Q: What chemical problem does this site pose for a binder?

A: The target, an ATP-dependent DNA helicase from Mycoplasmopsis agalactiae, offers a strand with backbone groups available for hydrogen bonding, beside helices that mix greasy and charged side chains. A binder must cover nonpolar surface without stranding polar groups. All structures and binding outcomes here are computed, not measured.

Q: The target sequence is: MNTKLQETAEKSDLKTIFVDDQEKCLTKIIENYHFENKNDNDSDITNQIQIISPFNKGTLGIEEINKKIQEKFNKNKNEDEKLNANGYSFYKNDKIMYLKNKNDLSNGDIGIINNIDKSESKMNTNFNKKEILLNSADLDNLTLCYACTVHKTQGSEFQKVILVLDPEKGNSFINKKLVYTAITRAKDELVIITSKQSFNKSINQRPAQRDTSLAKHIKIMHWKKKWSLFRKRQYCH

The starting minibinder, 71 residues long, is: DDEEIEITITYEDGQITLRKRTTDSDGDTRDRLVLSLSESQIDEALLDDDDLDNVVARVFLEFRATRLVLQ

Structure prediction before any mutation:
């Protein structure tokens, strides 16, 4: 009755990083973009780490983050093995997403580029442990996927998630729901990078004023109930 | 004064530890253990106040509880 999930959850970390501008956020993304591969070899590297941002455009949009992560971390940038499409350059070992349904691929499938043939505009890729040859017609349906928006992560889980909440585009609508969605995507480690102000607005559960100590005790009792259920599951065997 | 604040929470063997690293404008960092809780200590440490460390600790506990209950 015990499960490996209990031991994995026991080692989960939360790291919350407070910085006050977009460039510092980007620096912290880069500094935290690392993971430990428990099952080594080449399996499942596409689900080890994922950056999540609520925006497509801007300094902390997925387009800019994808370019920066590729620049810093892909060491296979060879001009003789490069293909350009959709505003990106694609190189060997890039993390990618396919954006259309076809035979062996579905919209949102995440893969990795194994090899590029520049002269024929073709690439060998791996999606879901299958080798797939993509041709020039497929290039318009590819994007980098070092970072993606929250909605693109449906049905996926990652060992480590880096969630960035833009400190300068402060937006109260999306942040609480967005944080909870990122929580459900992260298996082992969650890193949140934001400002104090955006964090308080997004996860804001603080009344500006306390009405009574009773309201505080009710919140604590509710939280203790959740914790008690968690502890019972740890000992259930 | 501090330009960067990093709060790291780990859970191991029934203990929740919170470490806080601050970096000032000169680039000097300080890293300290802020909180180490056993189950019997949770109530006092998580009383609702405006302390950022307590808010982050509460988010972590929701993270752990949500992951294990929903799976």
């Amino acid at each position: 009755m015990n499960t490996k999930l209990q031991e994995t959850a026991e080692k989960s970390d939360l790291k919350t990083i407070f910085v006050d501008d977009q460039e510092k956020c980007l620096t912290k993304i880069i500094e935290n973009y690392h993971f430990e591969n428990k099952n080594d070899n080449d399996s499942d590297i596409t689900n080890q780490i994922q950056i999540i941002s609520p925006f497509n455009k801007g300094t902390l949009g997925i387009e800019e983050i994808n370019k920066k992560i590729q620049e810093k971390f892909n060491k296979n940038k060879n001009e003789d093995e490069k293909l350009n499409a959709n505003g990106y350059s694609f190189y060997k070992n890039d993390k990618i997403m396919y954006l259309k349904n076809k035979n062996d691929l579905s919209n949102g499938d995440i893969g990795i580029i194994n090899n590029i043939d520049k002269s024929e505009s073709k690439m060998n890729t791996n999606f879901n442990k299958k080798e797939i040859l993509l041709n020039s017609a497929d290039l318009d349906n590819l994007t980098l996927c070092y970072a993606c928006t929250v909605h693109k992560t449906q049905g996926s889980e990652f060992q480590k998630v880096i969630l960035v909440l833009d400190p300068e585009k402060g937006n109260s609508f999306i942040n609480k729901k967005l944080v909870y969605t990122a929580i459900t995507r992260a298996k082992d480690e969650l890193v949140i990078i934001t400002s104090k102000q955006s964090f308080n607005k997004s996860i804001n559960q603080r009344p500006a004023q306390r009405d009574t100590s009773l309201a505080k005790h009710i919140k604590i009792m509710h939280w203790k109930k959740k914790w008690s259920l968690f502890r019972k599951r740890q000992y259930c065997h | 004064d501090d330009e960067e604040i990093e709060i790291t929470i780990t859970y191991e063997d029934g203990q929740i530890t919170l470490r806080k690293r601050t970096t000032d404008s000169d680039g000097d960092t300080r890293d300290r253990l802020v909180l180490s809780l056993s189950e019997s200590q949770i109530d006092e440490a998580l009383l609702d106040d405006d302390d950022l460390d307590n808010v982050v600790a509460r988010v972590f506990l929701e993270f752990r509880a949500t992951r294990l209950v929903l799976q």

How do they meet?

A: In the model, the binder's first strand pairs with the target's, and its two helices lie alongside. Each trial makes substitutions in the binder and is compared with the reference, the best design so far.

Q: The first trial is I5W with L68W. Ile5 pairs with target Phe18 and touches Lys196; Leu68 contacts target Phe230 and Arg233. Does this help or hurt?

A: It hurts badly in the prediction, and no reliable complex emerges. One or both tryptophans may be too bulky. The start remains the reference.

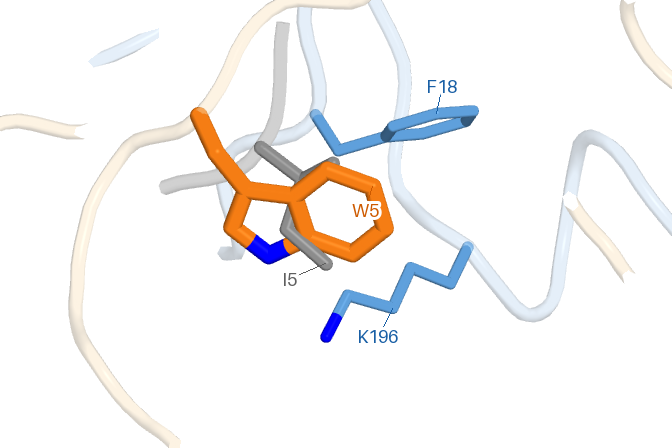
I5W near target Phe18 and Lys196, with the old side chain gray, the new one orange and target residues blue. Only one of the repeated predictions is pictured each time, with dashes for its possible hydrogen bonds; the text follows the consensus of the predictions, so the two can differ.

Q: Next, A45F with L47W. Ala45 has no steady partner, and Leu47 grazes target Lys216 and Ile220. What is the consequence for binding?

A: Predicted binding becomes stronger, and this becomes the reference. The binder shifts and Trp47 rests against target Trp223, while Phe45 finds no steady partner. Aromatic packing plausibly contributes, though neither substitution is tested alone.

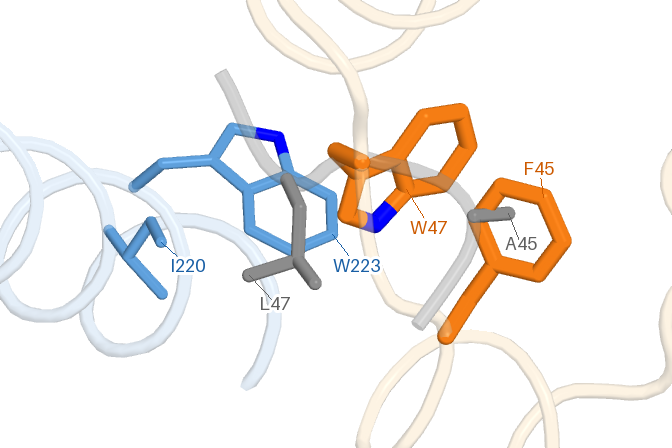
L47W and A45F with target Ile220 and Trp223.

Q: Give me a call on A65E with T66N. Ala65 touches target Lys226; Thr66 brushes it and Thr184. Keep, cut or indifferent?

A: Indifferent; predicted binding is flat, so the reference stands. Glu65 meets target Phe230, Asn66 meets Thr184, and the strand pairing rearranges. Gains and losses may cancel.

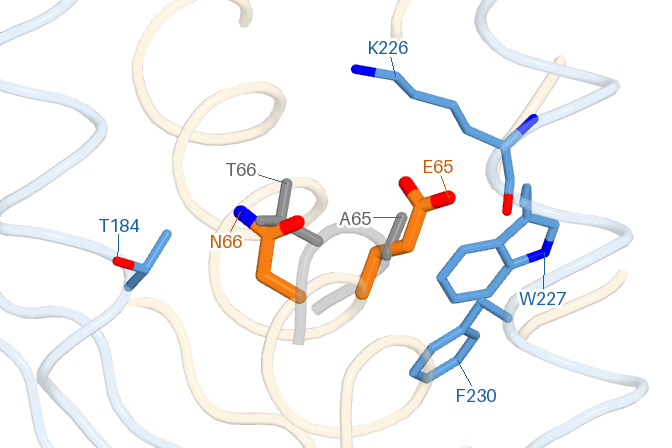
A65E and T66N with target Thr184, Lys226, Trp227 and Phe230.

Q: Do I9W and Y11N help or hurt? Ile9 pairs with target Asp13 and Leu14; Tyr11 bonds to Asp13 through its backbone and touches target Phe230.

A: They are predicted to hurt severely, leaving no trustworthy pose. Crowding at position 9 or losing the ring at 11 could unsettle the strand.

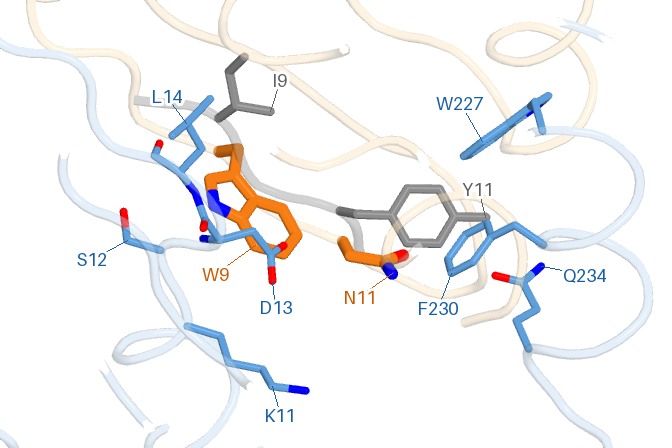
I9W and Y11N, laid onto the earlier design's pose, near target Asp13, Leu14 and Phe230.

Q: Glu12 only skims target Thr8 and Ala9, while Leu70 lies against target Thr184. What do E12L and L70P do to binding?

A: Essentially nothing, by prediction, and neither is retained. Leu12 grazes target Ala9 and Pro70 grazes Arg233, suggesting that the old side chains contribute little.

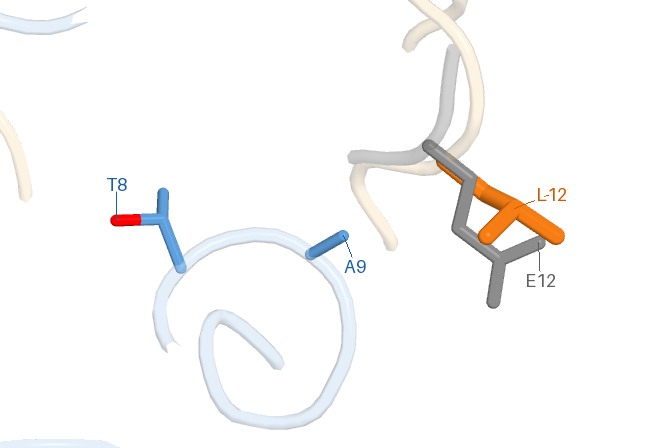
E12L with target Thr8 and Ala9.

Q: Your call on R58Y with R67Q? Arg58 leans on target Trp223. Arg67 forms a salt bridge with target Glu157, bonds to the Thr184 and Ala186 backbone, and touches Lys187.

A: Cut; predicted binding worsens. In a shifted pose, Tyr58 has no steady partner, and Gln67 bonds to target Ser12 and the Lys187 backbone. Neutral glutamine cannot replace the salt bridge, which may explain part of the loss.

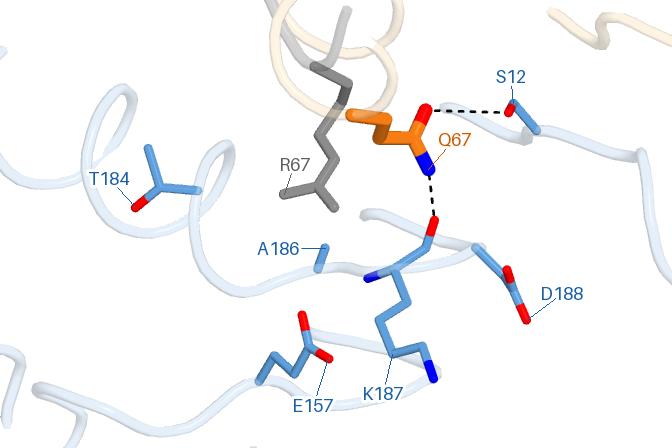
R67Q with target Ser12, Glu157, Thr184, Ala186 and Lys187.

Q: Do E4D and V55A help or hurt? Glu4 touches target Val19 and pairs its charge with Lys28; Val55 touches target Phe199.

A: Neither, in the model, so the reference stays. Asp4 switches its salt bridge to target Lys24 but sits near the like-charged Asp20. Ala55 still reaches Phe199, perhaps making the smaller side chain tolerable.

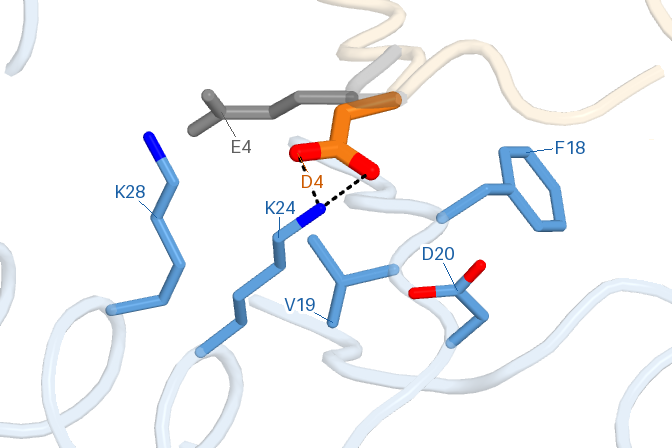
E4D with target Val19, Asp20, Lys24 and Lys28.

Q: Now Y11N with V56M. Tyr11 contacts target Asp13 and Phe230; Val56 sits against target Phe18 and Phe199. What happens to binding?

A: It is predicted to become much weaker. The pose moves, Asn11 hardly reaches the target, and Met56 trades Phe18 for Thr16. Both trials containing Y11N fare poorly, which casts suspicion on it without isolating it.

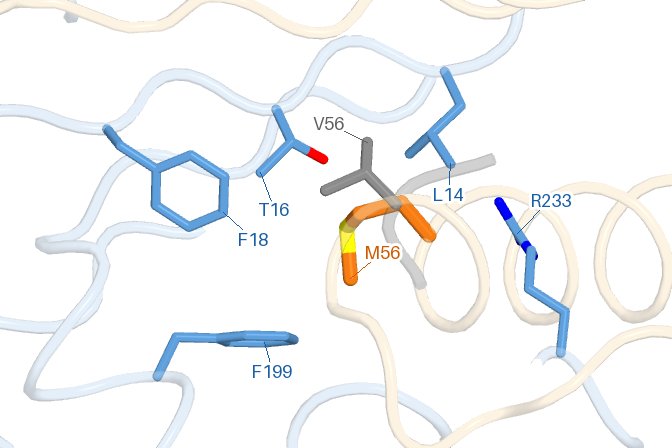
V56M with target Thr16, Phe18 and Phe199.

Q: Keep or cut W47F, V59N and F60Y? Trp47 touches target Trp223, Val59 target Ile203, and Phe60 target Asp13 and Leu14.

A: Cut; computed binding worsens sharply. Phe47 loses Trp223, and Asn59 puts a polar amide against target Phe199 and Ile203. Those costs probably outweigh the new hydrogen bond from Tyr60 to Asp13.

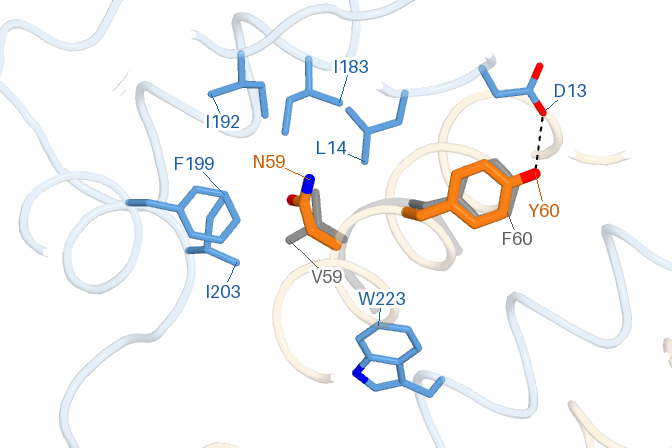
V59N and F60Y with target Asp13, Leu14, Phe199 and Ile203.

Q: Leu52 nestles among target Phe18, Lys196 and Phe199. Arg64 forms a salt bridge with target Asp13 and touches Phe230. Do L52Y and R64W help or hurt?

A: They hurt greatly, the prediction says. The binder moves, and neither new ring holds a steady contact. Leucine's niche may be too small for tyrosine, and tryptophan cannot supply the charge pair.

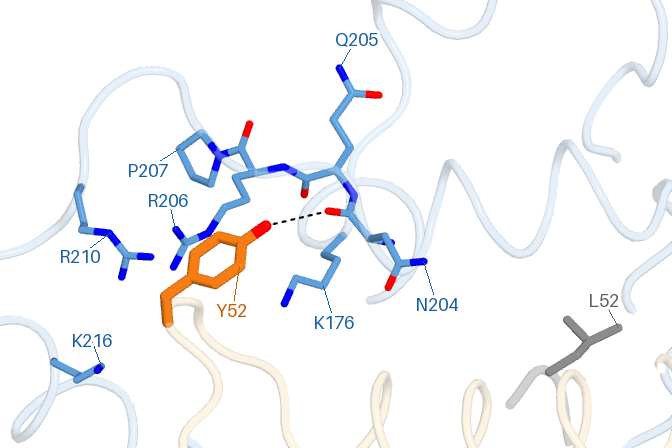
L52Y, with the old binder laid onto the new pose, near target Asn204, Gln205 and Arg206.

Q: What follows from I7E with R67M? Ile7 pairs backbones with target Thr16, while Arg67 engages target Glu157, Thr184, Ala186 and Lys187.

A: Predicted binding becomes far weaker, with no dependable pose. Glutamate may suit the strand less than a branched hydrophobic residue does, and methionine lacks arginine's hydrogen bond donors.

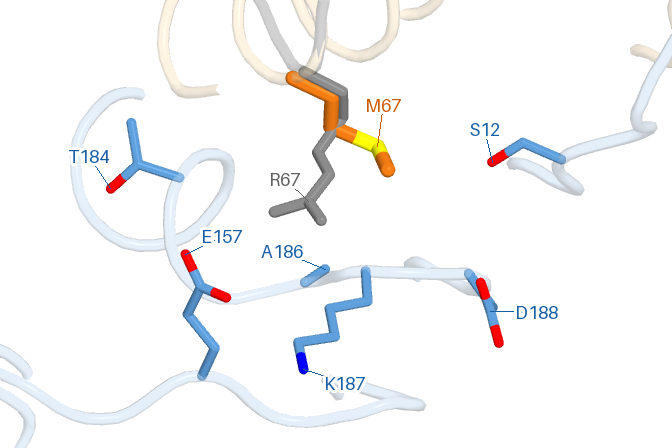
R67M with target Glu157, Thr184, Ala186 and Lys187.

Q: Give me a call on E4V, L37V and D43L. Glu4 contacts target Val19 and Lys28, Leu37 has no steady partner, and Asp43 bonds to target Lys224 and Arg231.

A: Keep; predicted binding improves, making this the reference. The pose adjusts, Val4 rests on Val19, and Leu43 lies against target Lys224 and Trp227; Val37 stays clear. Nonpolar packing may be worth more here than the salt bridges given up, but the credit cannot be divided.

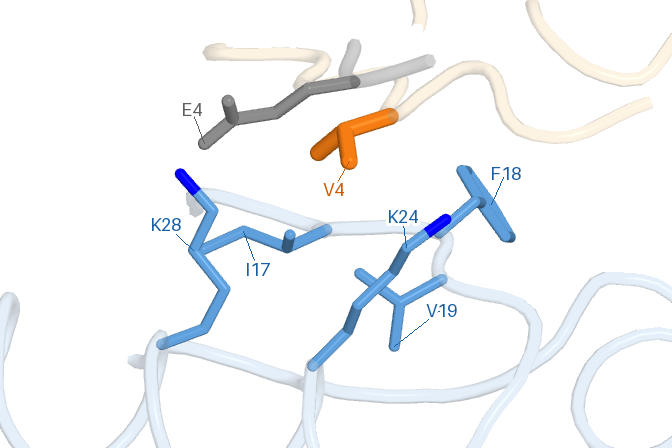
E4V with target Val19, Lys24 and Lys28.

Q: Do D13M, I16V and R67M help or hurt? Binder Asp13 and Ile16 have no steady target contacts, and Arg67 now just rests on target Lys187.

A: They hurt heavily in the model. The binder shifts; Met67 touches target Ala186 and Lys187, while the other two remain uninvolved. These contacts hardly explain the drop, although all three trials replacing Arg67 lose ground.

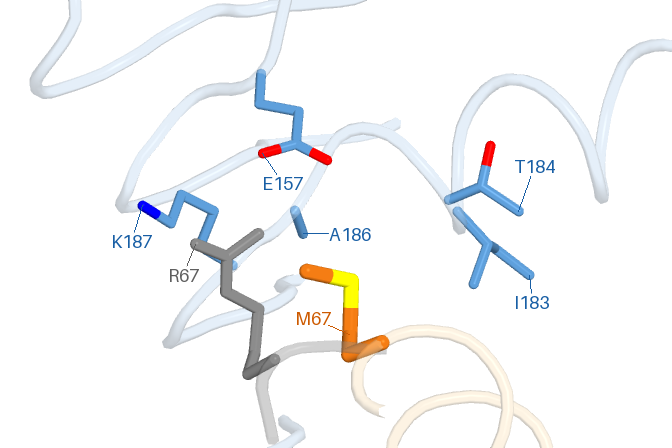
R67M with target Glu157, Ala186 and Lys187.

Q: Consider D2L, L46W and F60Q. Asp2 bonds to target Lys24 near Asp20, Leu46 brushes target Trp223, and Phe60 covers target Ser12 and Leu14. How does binding respond?

A: It is expected to become much weaker, and the pose is uncertain. Both replacements tried for Phe60 add polarity beside Leu14, a possible cost, though neither comes alone.

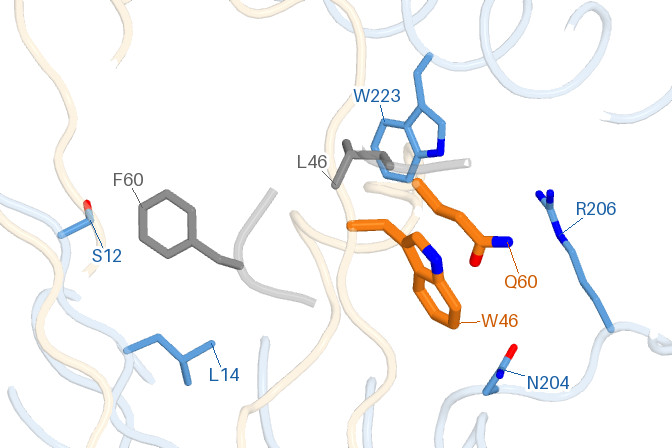
F60Q and L46W, laid onto the earlier design's pose, with target Ser12, Leu14 and Trp223.

Q: Keep or cut V55M with L70R? Val55 touches target Phe199, Ile203 and Asn204; Leu70 hardly reaches target Glu157.

A: Keep; modelled binding improves, and this is the new reference. Met55 spans target Phe199, Asn200 and Ile203. Arg70 forms a salt bridge with Glu157 and bonds to the target's Thr184 backbone. Since alanine at 55 and proline at 70 come with little change, longer reach may be what counts.

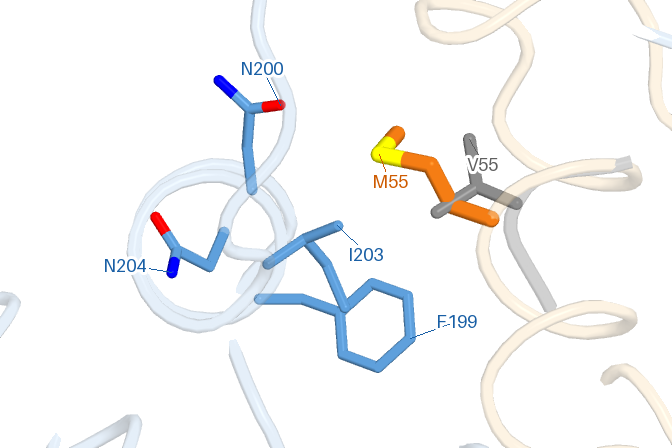
V55M with target Phe199, Asn200, Ile203 and Asn204.

Q: Ile7 pairs with target Thr16 and touches Phe18; Ile9 pairs with target Leu14. Do I7V and I9N help or hurt?

A: They are predicted to hurt. The pose shifts, yet both positions retain their contacts, so the cause is unclear. Asparagine's lower preference for strands is one possibility.

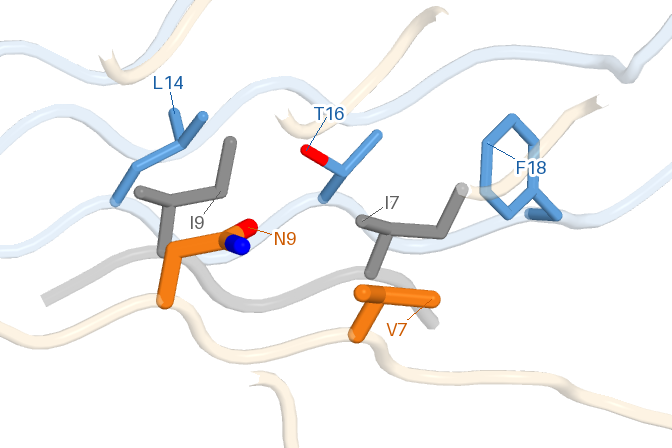
I7V and I9N with target Leu14, Thr16 and Phe18.

Q: What is the consequence of E3Q, L61W and R70E? Glu3 skims target Phe18, Leu61 skims target Trp223 and Trp227, and Arg70 holds target Glu157 and Thr184.

A: Predicted binding becomes weaker. Gln3 bonds to target Lys24 and Trp61 packs against both tryptophans, but Glu70 faces the like-charged Glu157. Turning attraction into repulsion likely outweighs those gains.

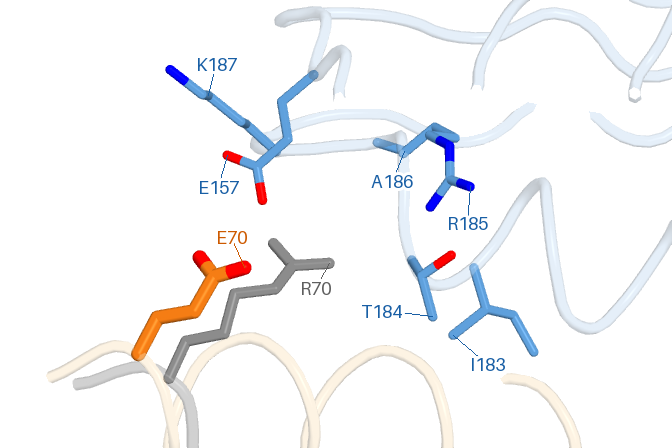
R70E with target Glu157 and Thr184.

Q: Your call on D2W, I7V and L52V? Asp2 grazes target Asp20 and Lys24, Ile7 contacts target Thr16 and Phe18, and Leu52 touches target Phe18 and Lys196.

A: Cut; predicted binding worsens. In the shifted pose, Trp2 has no steady partner, Val7 loses Phe18 and Val52 loses Lys196. The shorter side chains may underfill this patch.

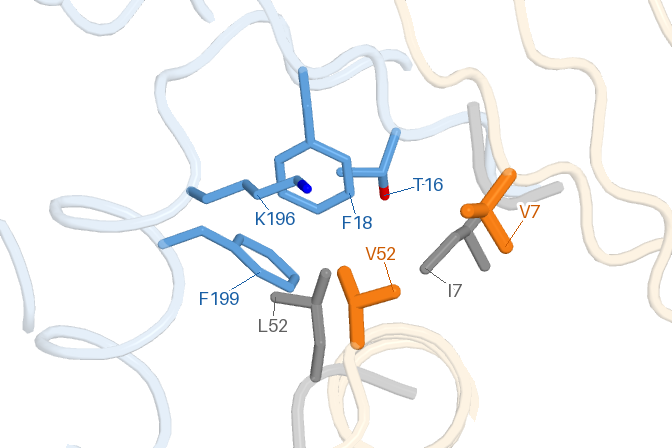
I7V and L52V with target Thr16, Phe18, Lys196 and Phe199.

Q: Which design comes out best overall?

A: The one carrying E4V, L37V, D43L, A45F, L47W, V55M and L70R. It is predicted to bind far better than the start, with a confidently modelled interface.

Its sequence is: DDEVIEITITYEDGQITLRKRTTDSDGDTRDRLVLSVSESQILEFLWDDDDLDNMVARVFLEFRATRLVRQ

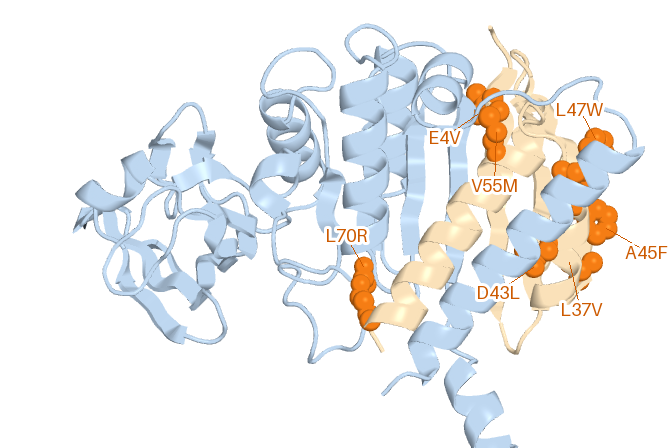
The final complex, with the target pale blue, the binder pale orange and side chains that differ from the start as orange spheres.

Q: So what does this target want from a binder?

A: The predictions favor a strand whose Ile5, Ile7 and Ile9 pair with target Phe18, Thr16 and Leu14, with Val4 against target Val19. They favor a nonpolar helix face, with Leu52, Met55, Val56, Val59 and Phe60 covering target Leu14, Phe18, Phe199 and Ile203, and Phe63 against target Ile183 and Leu190. Binder Leu43 and Trp47 add packing on the target helix bearing Ile220 and Trp227. Arginine is favored at binder positions 67 and 70, by target Lys187 and Glu157 respectively.

Because the substitutions come in groups, individual preferences are inferences. The predictions argue against tryptophan at binder position 5 or 9, replacing Ile7 or Tyr11, resizing Leu52, adding polarity at 59 or 60, and placing a negative charge beside target Glu157.